A nanobody against a bacterial Roadblock/LAMTOR2 domain

An arginine stands on a helix of our target, a bacterial Roadblock/LAMTOR2 domain-containing protein. It offers a binder both a positively charged tip and a long hydrocarbon stem. We have no binding measurements here: every structure and every outcome comes from a model that predicts structures.

Target sequence: MEKIQQILKNLSQELPGYVAGAIVEGEEGLTVVEERKVPDIDVQISAAYSVESLKFQERIVSSLNSSDKPKFILSISNNYLIITQPINNSNFYLHIITNREKSSLGIIIALLSRYEQILNKAISDWVL

Starting nanobody: EVQLVESGGGLVQAGGSLRLSCVASGISSDTDGVAWYRQPPGNERDWVATIVDDIILYADSVKGRFTVSRDNAKNTLYLQMNSLEPEDTATYYCWDINNVIWGQGTLVTVSS

Backbone model:
């Protein structure tokens, strides 16, 4: 658990525009680890709704191709870019809120690709 | 076993320059997915710069003064620090995202 927290803390410093982030268990949508740069943002609430939204996207994608799965959800608001993605081969999700003005999708995708991989390893070690 | 070894720290006057090295050794080590952090005396570690997928990101406090470069043949990441200020005084660490590992650190002291 400390390793997972340290990984998220490092991501929080490196990702431009980072506001808040969480690792979320997919069965009940419970936040396991969180890191807030903006303490007023309740990332647990946004993470739970975002995991539910991804579950609905799984149903949509499955109706198009029963073996297909969504890669992530991107929500764009006036002020935020919000990404929720599965941590592969696990029942956990990475949920990140960024300030839209200070961030870019290309940088988010590049950095989250690396961090997803090490989170996958760290979660595998923790669960086993 | 993956190891990161920082070097190049020392005492430098304000306005001066210094180049730090981070040498990665061991199985599957490389210089992509590596970051520089620094820990000022009595403070927490602060992010300085990251290289990921050939994208280089800098903390606002060092933009325009610090430059990251790499030599893949030597498996080495460099941090060129110019226009150094006393607030840049810190122990500088490299951190390997892929292996979740820190180096031992190299001390930089900037005197006025």
């Amino acid at each position: 658990m400390e390793k997972i927290q340290q990984i998220l803390k490092n991501l929080s410093q490196e990702l431009p525009g980072y506001v808040a982030g969480a690792i979320v268990e997919g069965e009940e949508g419970l936040t396991v680890v969180e890191e807030r740069k903006v303490p007023d943002i309740d990332v647990q609430i946004s993470a739970a709704y975002s995991v539910e939204s991804l579950k609905f996207q799984e149903r949509i994608v499955s109706s198009l191709n029963s073996s297909d799965k969504p890669k992530f959800i991107l929500s764009i608001s006036n002020n935020y870019l919000i990404i929720t993605q599965p941590i592969n081969n696990s029942n956990f999700y990475l949920h990140i809120i960024t300030n839209r003005e200070k961030s870019s999708l290309g940088i988010i995708i590049a950095l989250l690709s690396r961090y997803e991989q090490i989170l996958n390893k760290a979660i595998s070690d923790w669960v086993l | 076993e993956v190891q990161l070894v920082e070097s190049g720290g020392g005492l430098v006057q304000a306005g001066g320059s210094l180049r730090l090295s981070c040498v990665a050794s061991g199985i599957s080590s490389d210089t992509d997915g590596v970051a520089w952090y620094r820990q000022p005396p009595g403070n927490e570690r602060d992010w300085v710069a990251t290289i990921v997928d050939d994208i280089i990101l800098y903390a606002d406090s060092v933009k325009g003064r610090f430059t990251v470069s790499r030599d893949n043949a030597k498996n080495t990441l460099y941090l060129q620090m110019n226009s150094l200020e006393p607030e840049d005084t810190a122990t500088y660490y490299c951190w390997d995202i892929n292996n979740v590992i820190w180096g031992q650190g190299t001390l930089v002291t900037v005197s006025s």

Residues are numbered sequentially along each chain, without an antibody numbering scheme. The arginine is target R114, and nearby lie A110, L111, Y115 and I118. Another target helix contributes K9, N10, Q13 and E14.

At the start, the binder's CDR loops gather around R114, with salt bridges from D32 and D53, a hydrogen bond from N98 and nonpolar contact from V52. Binder framework residues Y37, E44 and W47 face the other helix. Each mutant is made from the best design so far and compared with it.

1. Q: What happens if the binder's CDR3 takes a leucine, N98L? A: Predicted binding is weaker. The asparagine donates or accepts a hydrogen bond at target R114, whereas leucine can only rest against R114 and Q117. New contacts with target A110 and I118 appear elsewhere, and binder V100 loses touch with target I7. The added packing seems a poor trade for a polar partner to the arginine, and we keep the starting design.

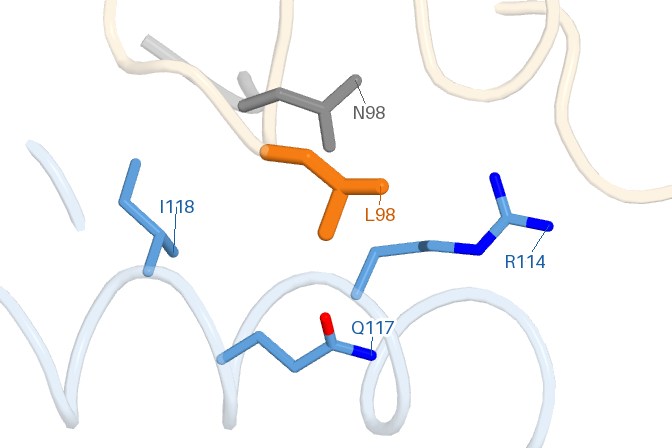
N98L is shown with the old side chain in gray, the new one in orange, and target R114, Q117 and I118 in blue. Throughout, dashed lines are the polar contacts of just the one model drawn; only those that persist from model to model count as bonds in the text.

2. Q: How does V52L, in CDR2, fare? A: The modelled interaction gets stronger. Valine lies against target L111 and R114, and leucine keeps those contacts while reaching A110 as well. Binder N98 also settles against R114, although T50 and I97 give up some packing. The extra carbon probably helps cover this nonpolar stretch of helix. V52L is carried forward.

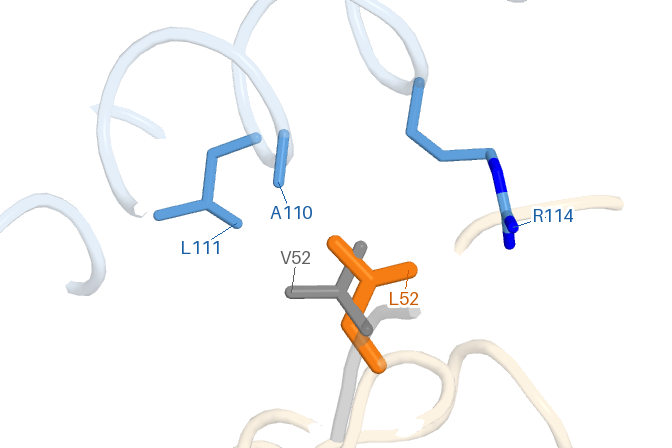
V52L appears beside target A110, L111 and R114.

3. Q: Suppose the binder's amide at 98 becomes an acid, N98D? A: Predicted binding is about the same. Asparagine now both hydrogen-bonds to target R114 and lies against it; aspartate forms a salt bridge but lacks that packing. The gain and the loss may cancel, and N98 stays.

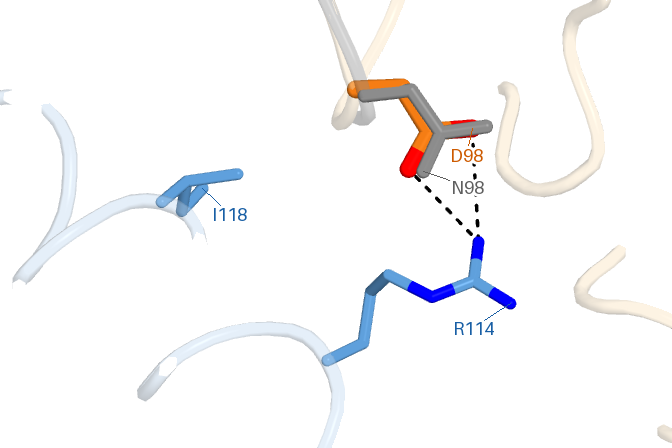
N98D is drawn with target R114 and I118.

4. Q: What about T50H, in CDR2? A: This change is computed to be unfavorable. Threonine hydrogen-bonds to target E14. Histidine does too, and also presses against it, while the backbone of binder R45 gains a hydrogen bond to target Q13 and binder N98 loses its packing with R114. These contacts do not readily explain the result, though the ring may be an awkward fit. We keep threonine.

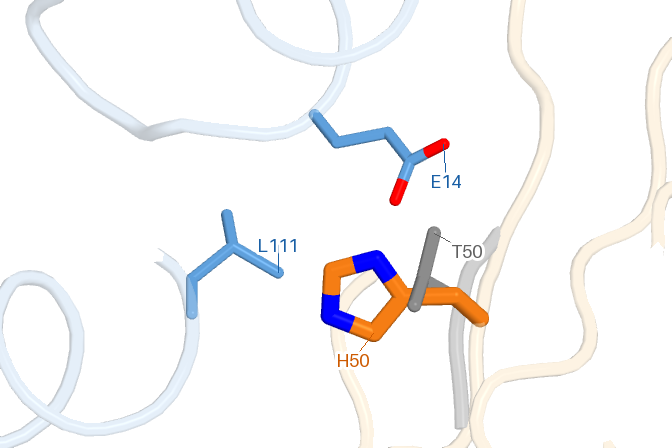
T50H is seen with target E14 and L111.

5. Q: Binder G33, in CDR1, has no side chain. What does G33W do? A: The mutant is far less likely to bind, by the model. Glycine only grazes target R114, while tryptophan spreads across R114, Y115 and I118. Other contacts shift: binder T50 and I97 gain packing, but Y37, N98 and V100 lose it against target E14, R114 and I118, respectively. So large a ring plausibly disturbs how its neighbors sit, and the change is dropped.

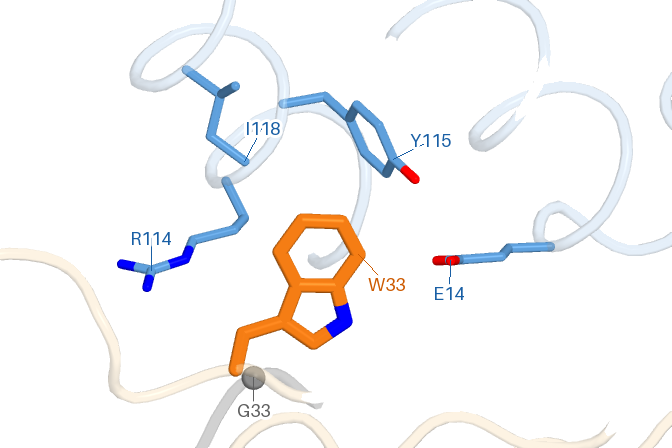
G33W is shown among target E14, R114, Y115 and I118.

6. Q: And G33A, at the same position? A: It is predicted to stabilize the complex. Where glycine hardly reaches target R114, alanine's methyl group rests on it; binder N98 keeps its hydrogen bond to the arginine but no longer lies against it. The methyl may fill a small gap, or it may steady the loop, since alanine allows less backbone freedom than glycine. G33A joins V52L in the best design so far.

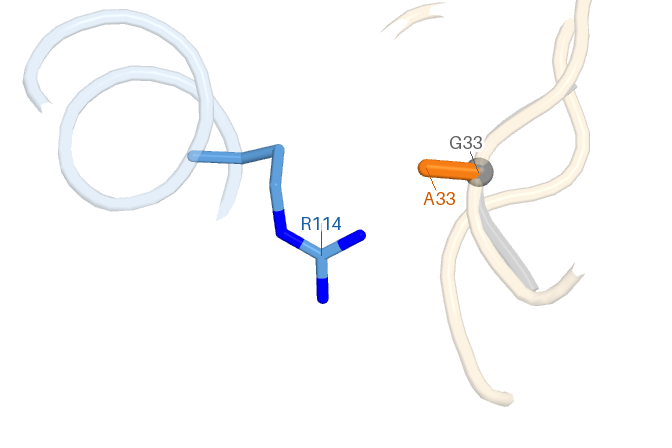
G33A appears next to target R114.

7. Q: What follows from T50I, which keeps a branched side chain in the binder? A: Predicted binding is much weaker. Isoleucine has no hydroxyl to continue threonine's hydrogen bond with target E14. The model cannot place this mutant reliably, so we have no new contacts to read, and can only suspect that a greasy group beside the carboxylate is costly. T50 stays.

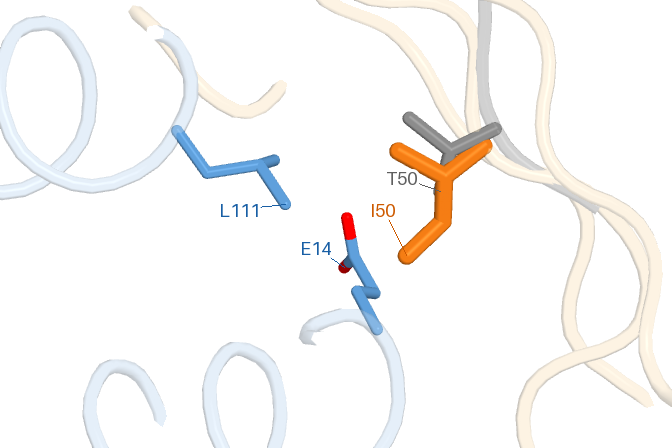
T50I is laid onto the earlier design's pose, with target E14 and L111.

8. Q: Back in CDR1, what is the effect of A33I? A: The modelled interaction is essentially unchanged. Alanine touches target R114, but isoleucine makes no consistent contact with the target. The interface rearranges: among other shifts, binder D53 loses its salt bridge to R114 and binder I97 comes to lie against that arginine. Position 33 thus seems to tolerate moderate bulk, and direct contact may not be its main contribution. We retain alanine.

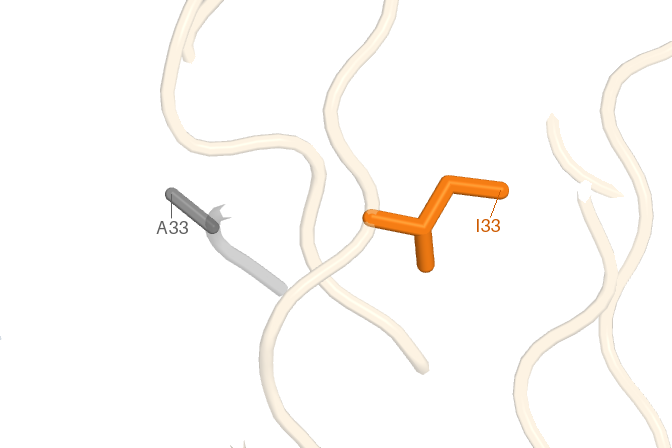
A33I is shown with the old binder laid onto the new pose and no target residue close enough to draw.

9. Q: What if the binder's amide is lengthened by a carbon, N98Q? A: The modelled interaction gets weaker. Asparagine's hydrogen bond to target R114 disappears, and glutamine merely brushes R114, Q117 and I118. Binder D32 and A33 also lose their hold on the arginine. Because the functional group is the same, reach is the likely problem. The change is not kept.

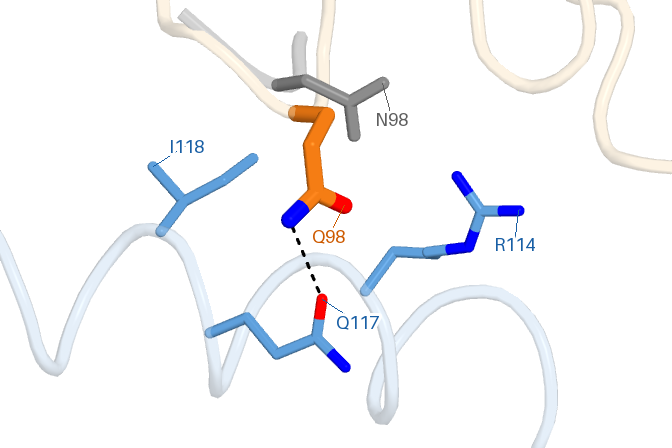
N98Q is drawn with target R114, Q117 and I118.

10. Q: How does the binder respond to T50Y? A: The change is computed to be highly unfavorable. No trustworthy arrangement of the complex emerges, so we cannot say what replaces threonine's hydrogen bond to target E14. Tyrosine has a hydroxyl too, but carries it at the far end of a ring. Together with histidine and isoleucine, this suggests that position 50 needs to be both small and polar, and threonine remains.

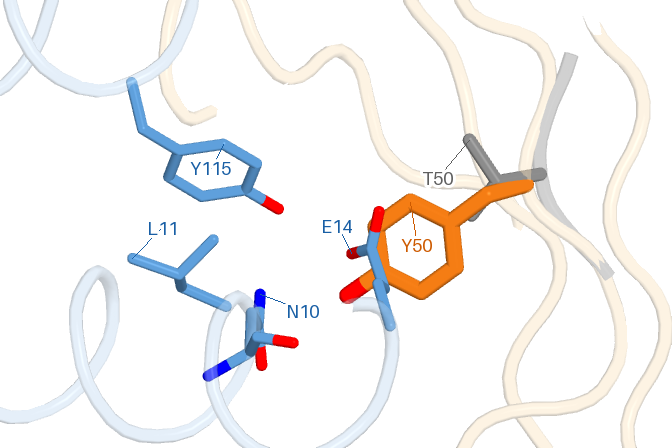
T50Y is laid onto the earlier design's pose, with target N10, L11, E14 and Y115.

11. Q: What does D32W, in CDR1, bring? A: It is predicted to destabilize the complex. Aspartate forms a salt bridge with target R114, while tryptophan finds no lasting partner on the target. Removing a negative charge near the arginine, with nothing in return, probably accounts for the result. We keep D32.

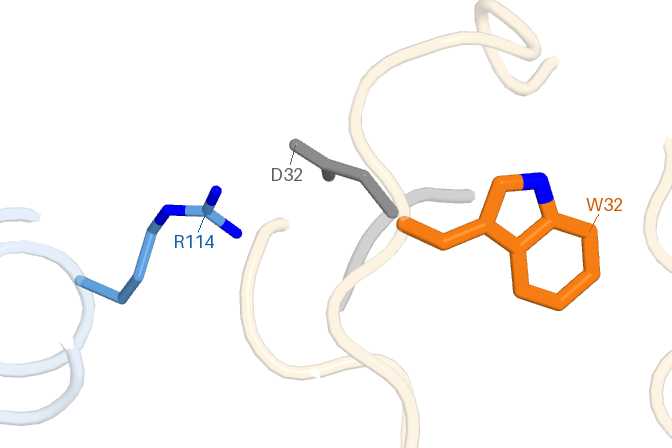
D32W appears with target R114.

12. Q: What happens when a branch point moves in CDR2, with L57I? A: The mutant is about as likely to bind, by the model. Leucine touches target P16 and I107, and isoleucine keeps only I107. The proline contact appears to matter little, at least between these similar nonpolar side chains. Leucine stays.

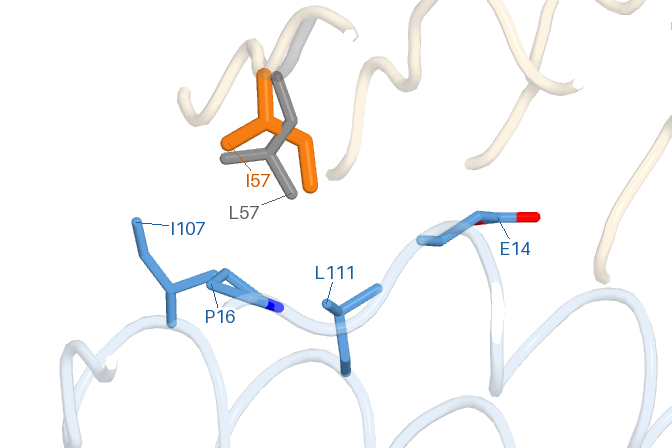
L57I is seen with target E14, P16, I107 and L111.

13. Q: Suppose one ring replaces another in CDR3, W95H? A: Predicted binding is weaker. Tryptophan lies against target N10, and histidine hydrogen-bonds to it instead. Meanwhile binder Y37 loses its hydrogen bond to the N10 backbone, and binder A33 and V100 come away from target R114 and I118. The larger ring may support the surrounding interface in a way the new bond cannot replace, so W95 is retained.

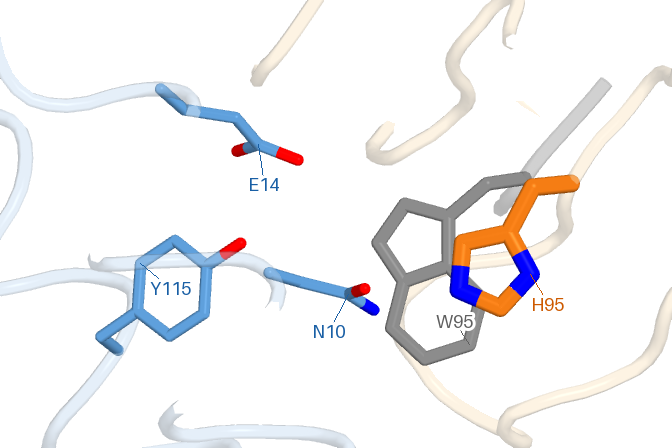
W95H is drawn with target N10, E14 and Y115.

14. Q: What does N98D do in a binder that now carries A33? A: This time the change is computed to be favorable. Asparagine offers target R114 only a hydrogen bond here, whereas aspartate forms a salt bridge and also fits against the side chain. Binder W95 gains a hydrogen bond to target Y115, although D32 and A33 lose their contacts with R114. Only G33A distinguishes this mutant from the third, so the value of the aspartate appears to depend on position 33. N98D is carried forward with V52L and G33A.

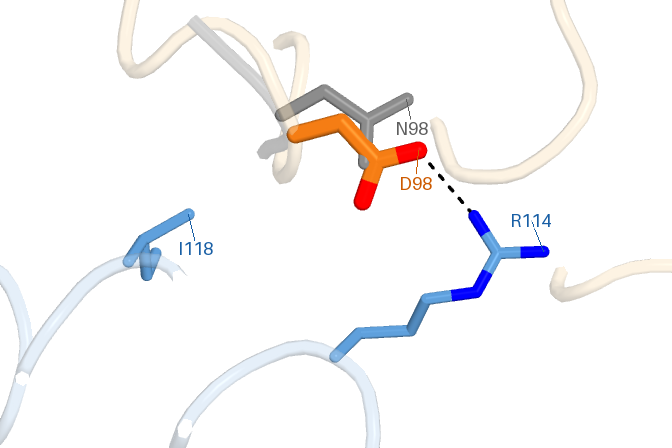
N98D is shown beside target R114 and I118.

15. Q: How does D30N, which removes a charge from CDR1, turn out? A: The predicted stability of the complex hardly moves. Neither aspartate nor asparagine holds a steady contact with the target, which probably explains why the charge makes so little difference. D30 is left in place.

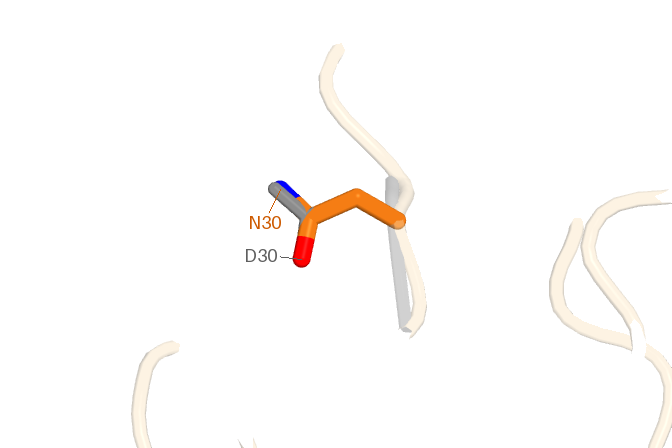
D30N is shown with no target residue near enough to draw.

16. Q: What if CDR3 takes an arginine of its own, I97R? A: The modelled interaction gets much weaker. Isoleucine rests on target Y115. The new arginine keeps that contact, reaches I118 and forms a salt bridge with target E14, but it also brings a positive charge close to target R114. Binder D98 loses its packing there, W95 its hydrogen bond to Y115, and V100 its contact with I118. Repulsion and disturbed neighbors likely outweigh the new salt bridge, and we keep I97.

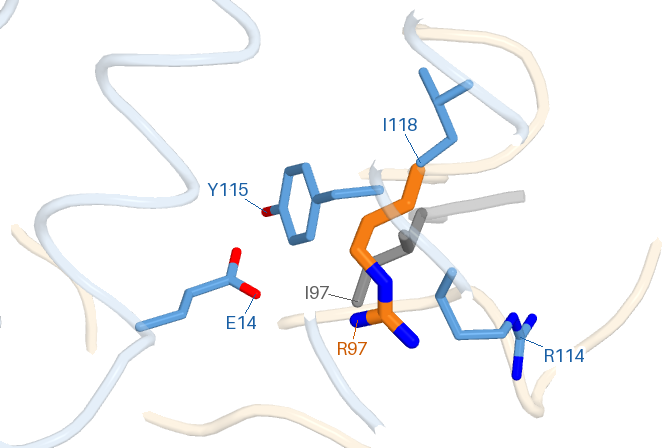
I97R appears among target E14, R114, Y115 and I118.

17. Q: What comes of S28G, in CDR1? A: The change is computed to be roughly neutral. Serine has no regular partner on the target, and neither does glycine. Any added flexibility in the loop seems to matter little, and S28 stays.

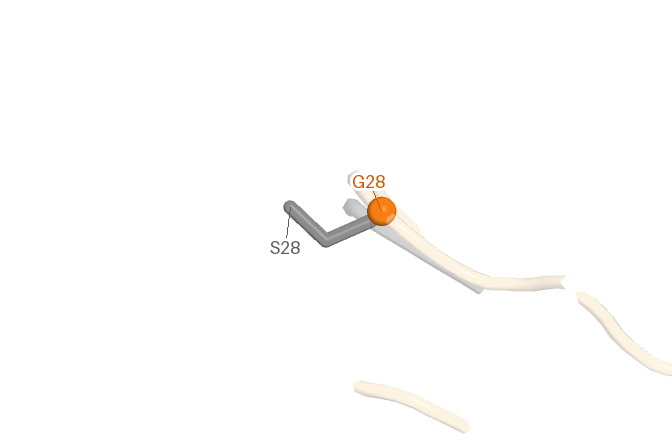
S28G is shown with no target residue within drawing range.

The best design overall carries G33A, V52L and N98D. Its predicted binding is much stronger than that of the starting nanobody, and the model is confident about its interface.

Final nanobody: EVQLVESGGGLVQAGGSLRLSCVASGISSDTDAVAWYRQPPGNERDWVATILDDIILYADSVKGRFTVSRDNAKNTLYLQMNSLEPEDTATYYCWDIDNVIWGQGTLVTVSS

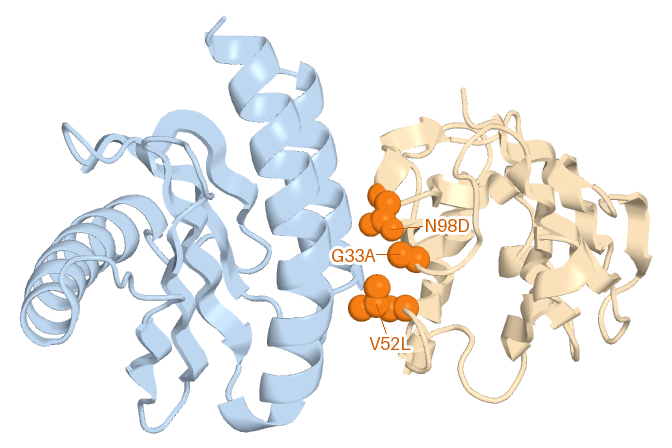
The whole final complex is shown with the target in pale blue, the binder in pale orange, and the side chains changed by G33A, V52L and N98D as orange spheres.

So what does this target want from a binder? Around target R114, the predictions favor short acidic side chains for the charge and nonpolar ones for the stem. Binder D53 and D98 supply the salt bridges, while L52 covers R114 along with target A110 and L111. At binder position 33 they favor alanine over glycine, with isoleucine doing about as well, and the advantage of D98 appears once alanine is present.

At target E14, the predictions favor the small, hydrogen-bonding threonine at binder position 50. Binder Y37, E44 and W47 engage the same helix, though they are never varied. In CDR3, the large ring of W95 and the nonpolar I97 meet target Y115, and V100, also untested, covers target K3, I7 and I118.

The predictions most strongly disfavor isoleucine or tyrosine at binder position 50, tryptophan at 33, and arginine at 97, beside the target's own arginine. They also go against histidine at 50 or 95, leucine or glutamine at 98, and tryptophan at 32. Added contacts alone are a poor guide here: the favored side chain suits its spot in both size and charge.